# Nanobody mutations against an SCP domain-containing protein

The target is an SCP domain-containing protein from Mesangiospermae.

Target sequence: MACVLVLAAAGVGRAQYSPQDYLDAHNEARAQVGVGSMEWDDTDRDCQLVHSEGEYGENLCKGPQGTAADAVELWVSENQYYDYNSNSCEEGRECGHYTQVVWRNSVKLGCARVTCNTGDVLITCNYSPPGNYGDERPY

Starting nanobody, numbered sequentially along the chain: QLQLVESGGGLVQAGGSMRLSCAASRNILDYKMGWHRQAPGKQRELVAKIIGTYTRYADSVKGRFTISRDNTKNTVYLQMNSLKVEDTAVYYCAAKNILTLDEYWGQGTQVTVSS

In silico complex, binder last:
């Protein structure tokens, strides 16, 4: 499978793939749990899909043509399996995308969107400092 | 194919309350569920949406409307309080698969708020 980096032209209307669209979706979810807003980090957006092991937290999704909001909502949907009081995830489920979205100490966000030859979209977001450390609660 | 059936609409006096229900034909765990409305001569607008426990509301209904879901009954609710004449519209239940992004719509239920 091959993905093609698509340089989106600034649209006439509201862009659904802009840095602000990713920020708005993240910060809306963070506000619901009382954590501070993140800011965009331009250093990771040079139209390259960068995976930085050990330096950044990362959320990734792949699927049909989706918006920034669609990707973040997919990650946030894991909140239905997350139990804050025990800081645990329902057996057989994954909650780490959600806990990264709302991770209090992550303050910088950079995301990229690539359209693959299949028409699927790969979306990745990087978080600095990385979240999901040890047994810490996200907030 | 997901089918959505709205119920609970009707006539209500301003200041009153009404609860809409949306029954889905199958499991809704992997779906963003929502309510939209369309007033006469207006474009359809989002009223509320819910994914897992995350909810969002249009500014015009914040504090008055509450969306909720019961996954065991495959049902989504819209509790509407402090209704205003401008809330008069056809209300549509919508579902969007969070993985495939396929969208499904109910046929709508009329809500009429009289002064």
């Amino acid at each position: 499978m091959a993905c093609v980096l698509v340089l989106a032209a600034a649209g006439v209307g509201r862009a659904q793939y802009s840095p602000q669209d990713y920020l708005d979706a993240h910060n809306e979810a963070r506000a619901q749990v009382g954590v501070g807003s993140m800011e965009w980090d331009d250093t990771d957006r040079d139209c390259q899909l960068v995976h930085s092991e050990g330096e950044y937290g990362e959320n990734l999704c792949k699927g049909p043509q989706g918006t920034a909001a669609d990707a973040v909502e997919l990650w946030v949907s894991e909140n239905q399996y997350y139990d804050y009081n025990s800081n645990s995830c329902e057996e057989g489920r994954e909650c780490g995308h959600y806990t990264q979205v709302v991770w209090r100490n992550s303050v910088k966000l950079g995301c990229a969107r690539v359209t693959c030859n299949t028409g699927d979209v790969l979306i990745t977001c990087n978080y600095s400092p990385p979240g999901n450390y040890g047994d810490e609660r996200p907030y | 194919q997901l089918q959505l059936v709205e119920s609970g609409g009707g006539l209500v006096q301003a200041g009153g309350s009404m609860r809409l229900s949306c029954a889905a034909s199958r499991n809704i765990l992997d779906y963003k569920m929502g309510w939209h409305r369309q007033a006469p001569g207006k474009q359809r607008e989002l009223v509320a949406k819910i994914i897992g426990t995350y909810t969002r509301y249009a500014d015009s209904v914040k504090g008055r409307f509450t969306i909720s879901r019961d996954n065991t009954k495959n049902t989504v609710y819209l509790q509407m309080n402090s209704l205003k004449v401008e809330d008069t519209a056809v209300y549509y239940c919508a579902a969007k698969n969070i993985l495939t992004l396929d969208e499904y719509w109910g046929q709508g239920t009329q809500v009429t708020v009289s002064s």

Every structure and binding outcome here is a computed prediction, and none has been measured.

## Step 1: Y54K

Binder Y54, in CDR2, hydrogen-bonds to target E28 and lies against E28, A29, Q32 and V76. Grafting Y54K onto the starting design greatly loosens its predicted grip. The variant has no reliable bound pose. A charged lysine probably makes a poor cover for the nonpolar surface around target A29 and V76, even with acidic E28 nearby.

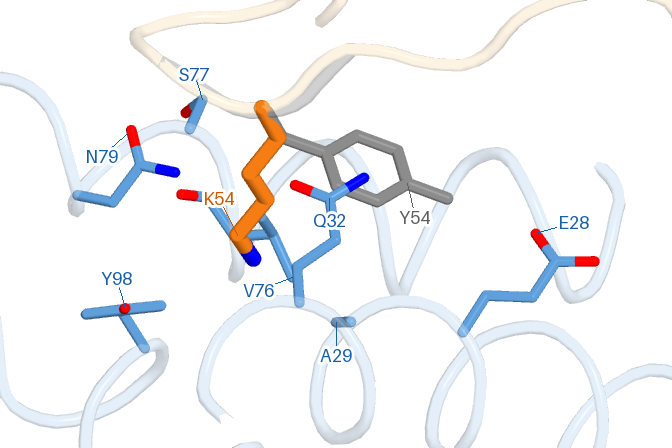
Y54K laid onto the earlier pose, with the old side chain gray, the new one orange and target residues, including E28, A29, Q32 and V76, blue. In every panel, a dashed line is a polar contact in that particular model; a bond that most other predictions lack is treated as absent in the text.

## Step 2: Y54L/L101I

This step replaces both binder Y54, on the target's E28–Q32 stretch and V76, and CDR3 residue L101, which rests on target P64 and D70. Predicted binding deteriorates sharply. The complex cannot be modelled with confidence. Both replacements are hydrophobic, so shape or reach may be the problem, but either mutation could be responsible.

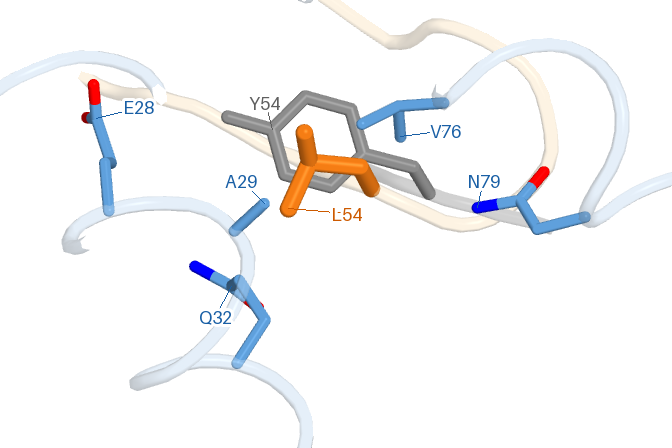
Y54L beside target E28, A29, Q32 and V76.

## Step 3: L101V

L101V alone shortens the binder side chain that meets target P64 and D70. The computed verdict is strongly destabilizing for binding. No dependable pose emerges. Valine branches right next to the backbone and may fail to reach the proline ring as leucine does.

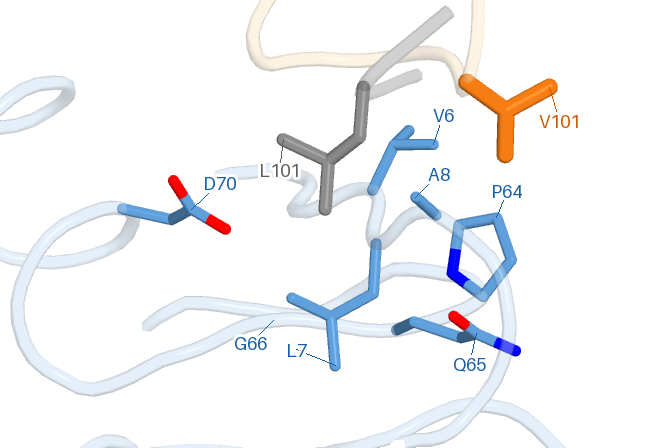
L101V near target P64, Q65, G66 and D70.

## Step 4: L101Q

L101Q offers the same target residues, P64 and D70, a polar amide in place of leucine. Adding it to the incumbent, still the starting design, loosens the modelled grip. Its placement is uncertain, though the setback is smaller than with valine. Glutamine may preserve leucine's reach while lacking its hydrophobic tip.

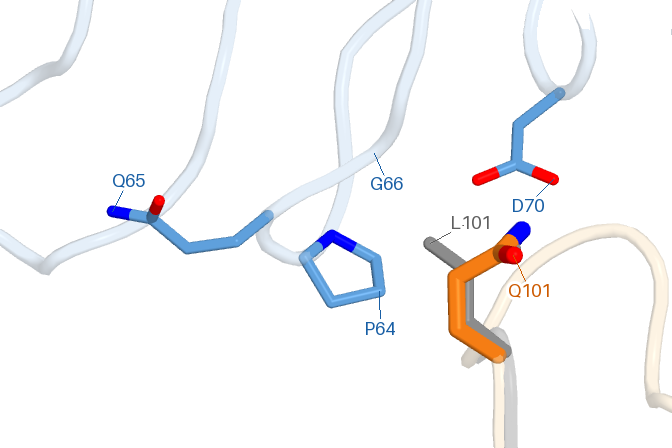
L101Q laid onto the earlier pose, with target P64, Q65, G66 and D70.

## Step 5: L99Y

Binder L99, in CDR3, only grazes target P64 and L74. After L99Y, predicted binding improves, and this variant becomes the incumbent. The tyrosine settles against target L74, suggesting that its broad ring closes a gap that leucine leaves open.

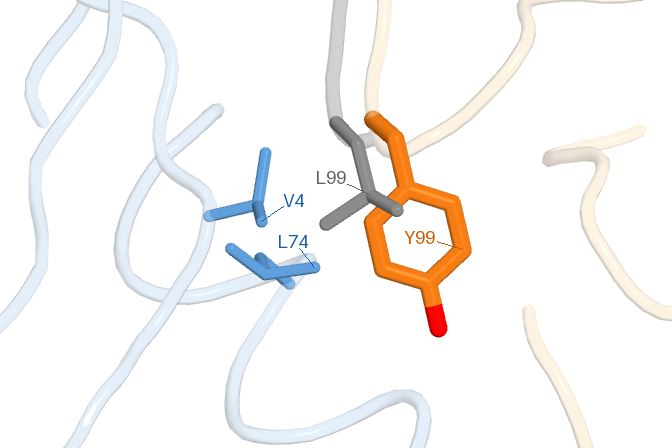
L99Y with target V4 and L74.

## Step 6: I51V/Y54M

In CDR2, binder I51 contacts target E73 and S77, while Y54 hydrogen-bonds to target E28 and covers A29, Q32 and V76. The change I51V/Y54M is predicted to stabilize binding, and both mutations join L99Y in the incumbent.

Binder V51 keeps the E73 and S77 contacts. M54 gives up the hydrogen bond but stays against target Q32 and V76, and binder T53 gains packing with target N79. Flexible, nonpolar methionine and the smaller valine may let the loop seat better, though neither can be credited separately.

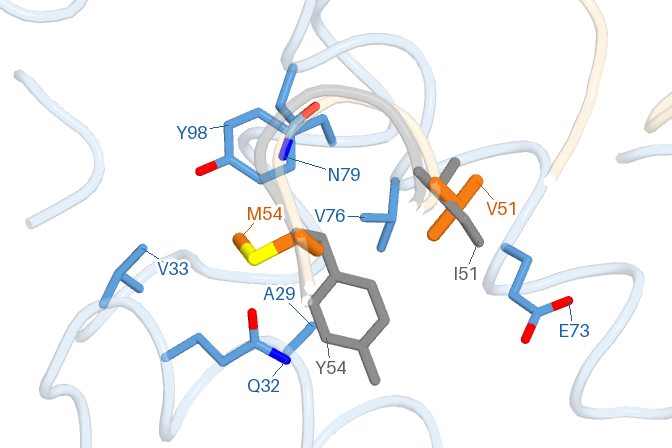
I51V/Y54M among target A29, Q32, E73, V76 and N79.

## Step 7: G52S

Binder G52 makes only glancing contact with target S77, N79 and Q80. Introducing G52S into the incumbent weakens its predicted hold. Serine hydrogen-bonds to target N79, and binder K32 gains a salt bridge to target D70. However, binder T53 loses its backbone hydrogen bond and packing with N79, and binder L29 loses its backbone hydrogen bond to Q80. Making room for a side chain seems to cost the neighbours more than the new bonds return.

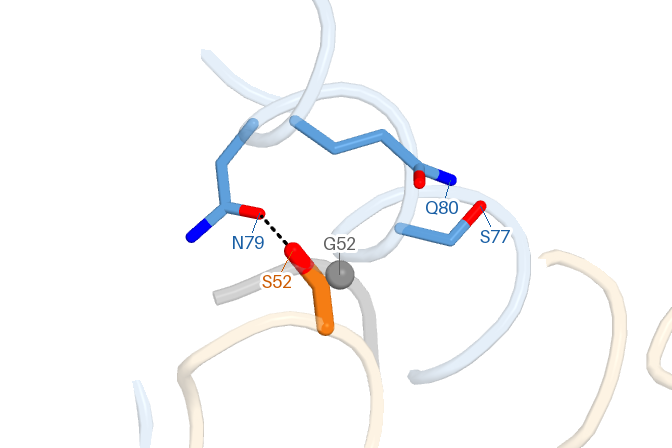
G52S beside target S77, N79 and Q80.

## Step 8: T53L/L101T

Binder T53 holds target N79 through packing and both backbone and side-chain hydrogen bonds, while L101 sits on target P64 and D70. Modelled binding after T53L/L101T falls steeply, leaving no trustworthy pose. Losing the hydroxyl at 53 and shortening the side chain at 101 are both plausible causes.

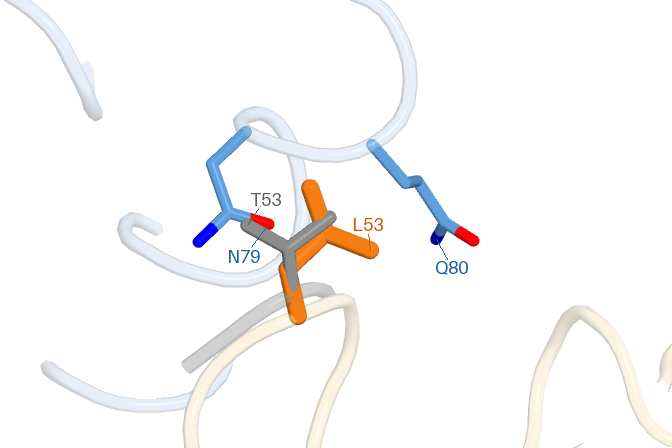
T53L next to target N79 and Q80.

## Step 9: K32S

Binder K32, in CDR1, leans on target E73 and forms a salt bridge with it. The computed verdict on K32S is neutral for binding, so the incumbent keeps lysine. Serine hydrogen-bonds to the same glutamate, which may suffice because binder K49 also supplies a positive charge there.

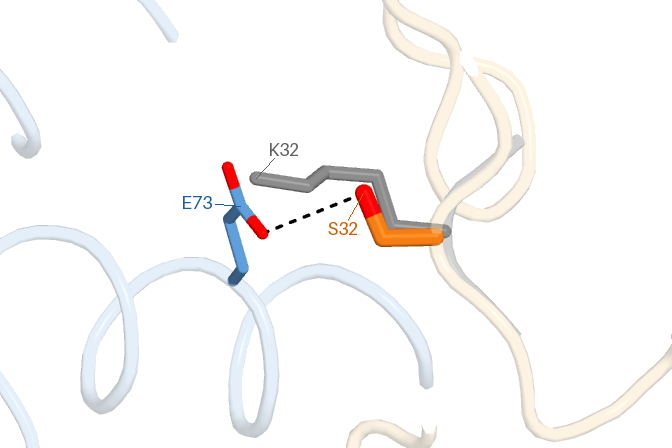
K32S with target E73.

## Step 10: L29V

Binder L29, also in CDR1, has a backbone hydrogen bond to target Q80. Grafting L29V onto the incumbent leaves its predicted grip about the same, and the mutation is not kept. Valine merely brushes target Q80 and Y81, but binder T53 gains packing against Q80, perhaps offsetting the lost bond.

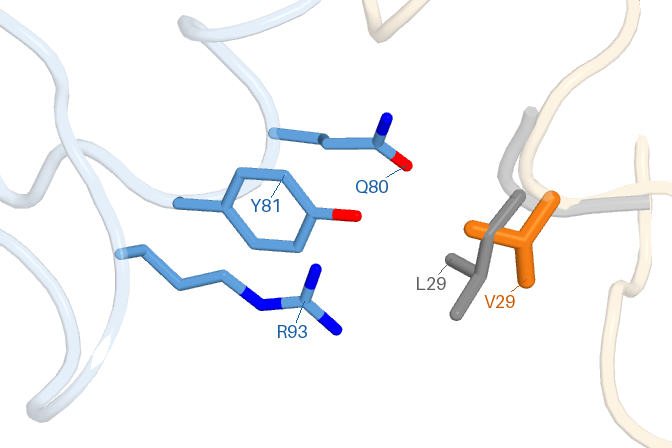
L29V near target Q80, Y81 and R93.

## Step 11: T53L/K96H

Binder T53 hydrogen-bonds to target N79, and K96, in CDR3, forms a salt bridge with target D70. After T53L/K96H, expected binding deteriorates severely. No convincing complex is predicted. Leucine has no hydroxyl, and histidine is shorter than lysine and mostly uncharged, so either polar link could be lost. T53L is shared with step 8, but neither step isolates it.

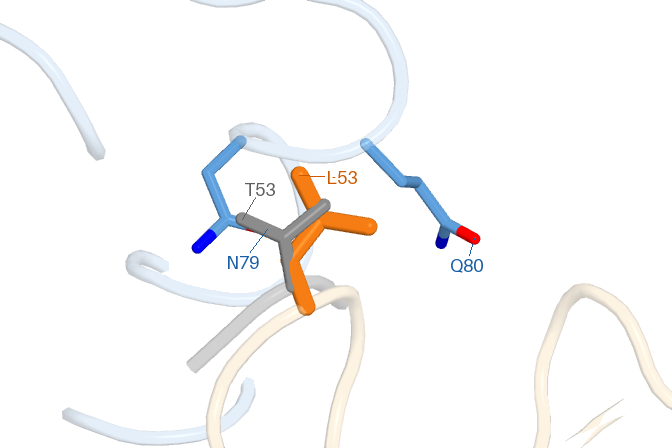
T53L with target N79 and Q80.

## Step 12: L101A

L101A trims the binder leucine on target P64 and D70 to a methyl group. The change is predicted to be strongly destabilizing for binding. The bound arrangement is unresolved, but the result fits the idea from valine and glutamine that this position needs both reach and nonpolar bulk.

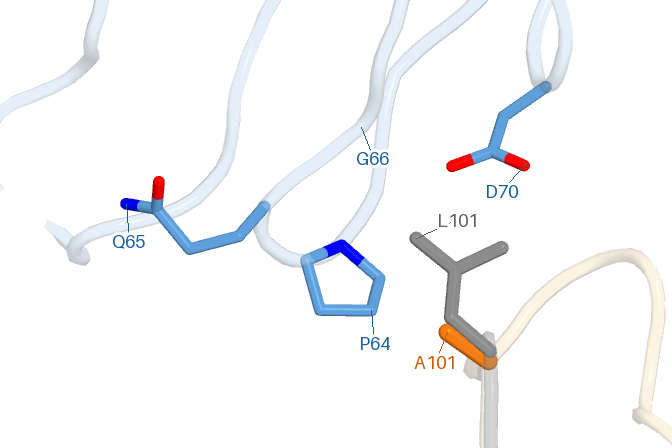
L101A near target P64, Q65, G66 and D70.

## Step 13: T100G

Binder T100 hardly reaches target P64. Putting T100G into the incumbent greatly loosens its modelled grip. No pose is well supported, and so slight a contact does not explain the loss. Glycine may make CDR3 too flexible to hold the adjacent Y99 and L101 in place.

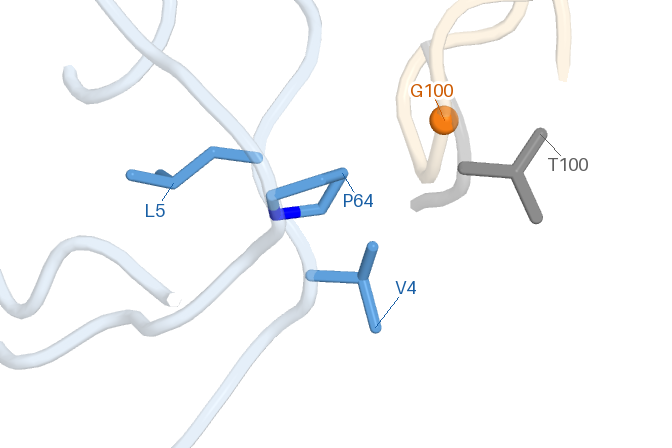
T100G with target V4, L5 and P64.

## Step 14: I98F

Binder I98, in CDR3, rests against target L74. Predicted binding improves after I98F, which is carried into the incumbent. Phenylalanine keeps L74 and extends to target E73 and S77, while binder T53 gains packing with target Q80. The flat ring probably covers more of this helix face than isoleucine can.

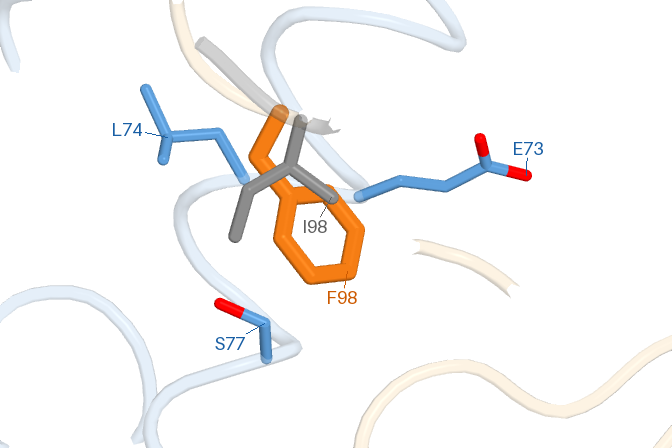
I98F beside target E73, L74 and S77.

## Step 15: G52Y/T53Y

Binder G52 skims target S77, N79 and Q80, while T53 hydrogen-bonds to N79 and nestles against N79 and Q80. For G52Y/T53Y, the computed verdict is heavily destabilizing. The binder cannot be placed reliably. Two bulky rings likely crowd a close-fitting turn, though their effects cannot be separated.

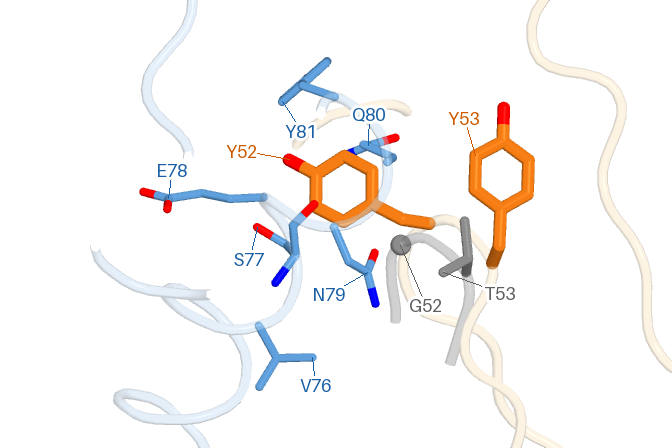
G52Y/T53Y laid onto the earlier pose, with target residues V76 through Y81.

## Step 16: V51N

Binder V51 now contacts target E73, V76 and S77. Adding V51N leaves the incumbent's predicted hold essentially unchanged, and valine stays. Asparagine hydrogen-bonds to the backbone of target E73, touches S77 and makes a backbone hydrogen bond to N79. Binder M54 gains contact with target Y98, while binder T53 loses its packing with N79 and Q80. The gains and losses appear to cancel.

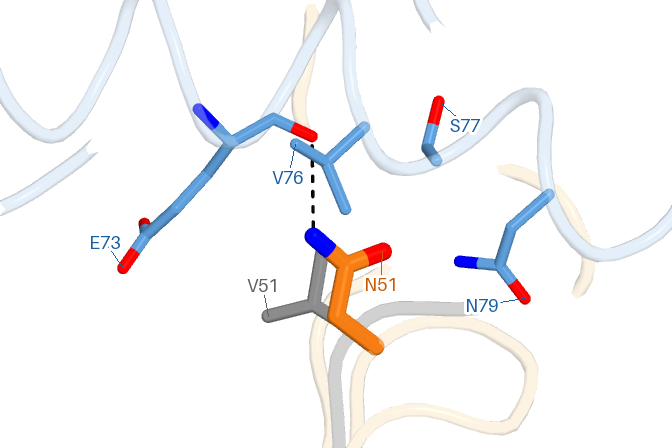
V51N among target E73, V76, S77 and N79.

## Step 17: R56K/Y99W

Binder R56 lies against target E28 in a salt bridge, and binder Y99 covers target L74. Modelled binding after R56K/Y99W remains comparable, so the incumbent stands. Lysine retains the salt bridge, tryptophan retains the L74 contact, and binder M54 picks up target Y98. Positive charge at 56 and an aromatic ring at 99 may matter more than the exact residues.

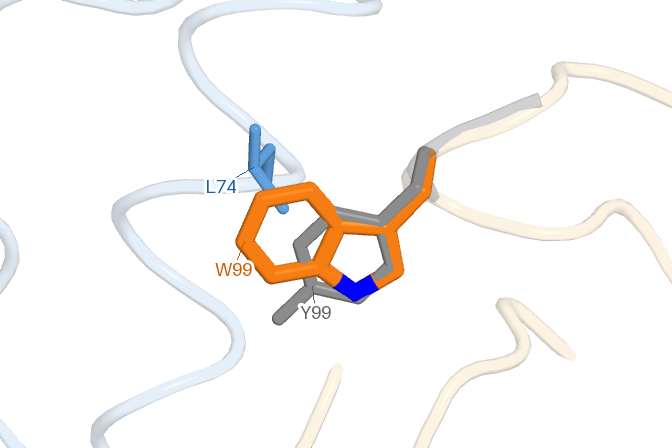
Y99W with target L74.

## I51V/Y54M/I98F/L99Y

The best design overall carries the mutations from steps 5, 6 and 14. It is predicted to bind far better than the start, with moderate confidence in the modelled interface.

Final sequence: QLQLVESGGGLVQAGGSMRLSCAASRNILDYKMGWHRQAPGKQRELVAKIVGTMTRYADSVKGRFTISRDNTKNTVYLQMNSLKVEDTAVYYCAAKNFYTLDEYWGQGTQVTVSS

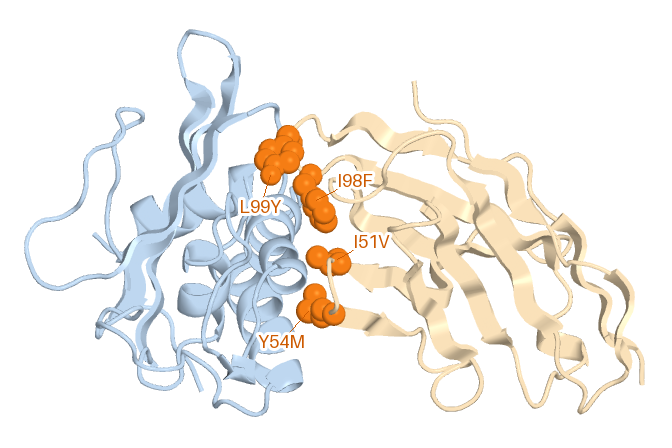
The whole final complex, with the target pale blue, the binder pale orange and the I51V/Y54M/I98F/L99Y side chains as orange spheres.

The predictions favor positive side chains opposite the target's acidic residues: binder K32 and K49 at E73, R56 at E28, and K96 at D70. Serine is tolerated at 32, as is lysine at 56 alongside Y99W.

In CDR3, they favor aromatic rings at 98 and 99, against the target helix around L74, and leucine at 101, against target P64 and D70. In CDR2, they favor glycine at 52 beside a threonine at 53 that hydrogen-bonds to target N79. Valine or asparagine suits 51, and methionine at 54, introduced together with V51, fits target A29, Q32 and V76. Backbone hydrogen bonds from binder L29 to target Q80 and from binder T55 to target Q32 complete the interface.

The predictions argue against lysine at binder position 54, a side chain at 52, glycine at 100, and shorter or polar residues at 101. Bulky replacements at 53 and histidine at 96 also look risky, although that evidence comes only from paired mutations.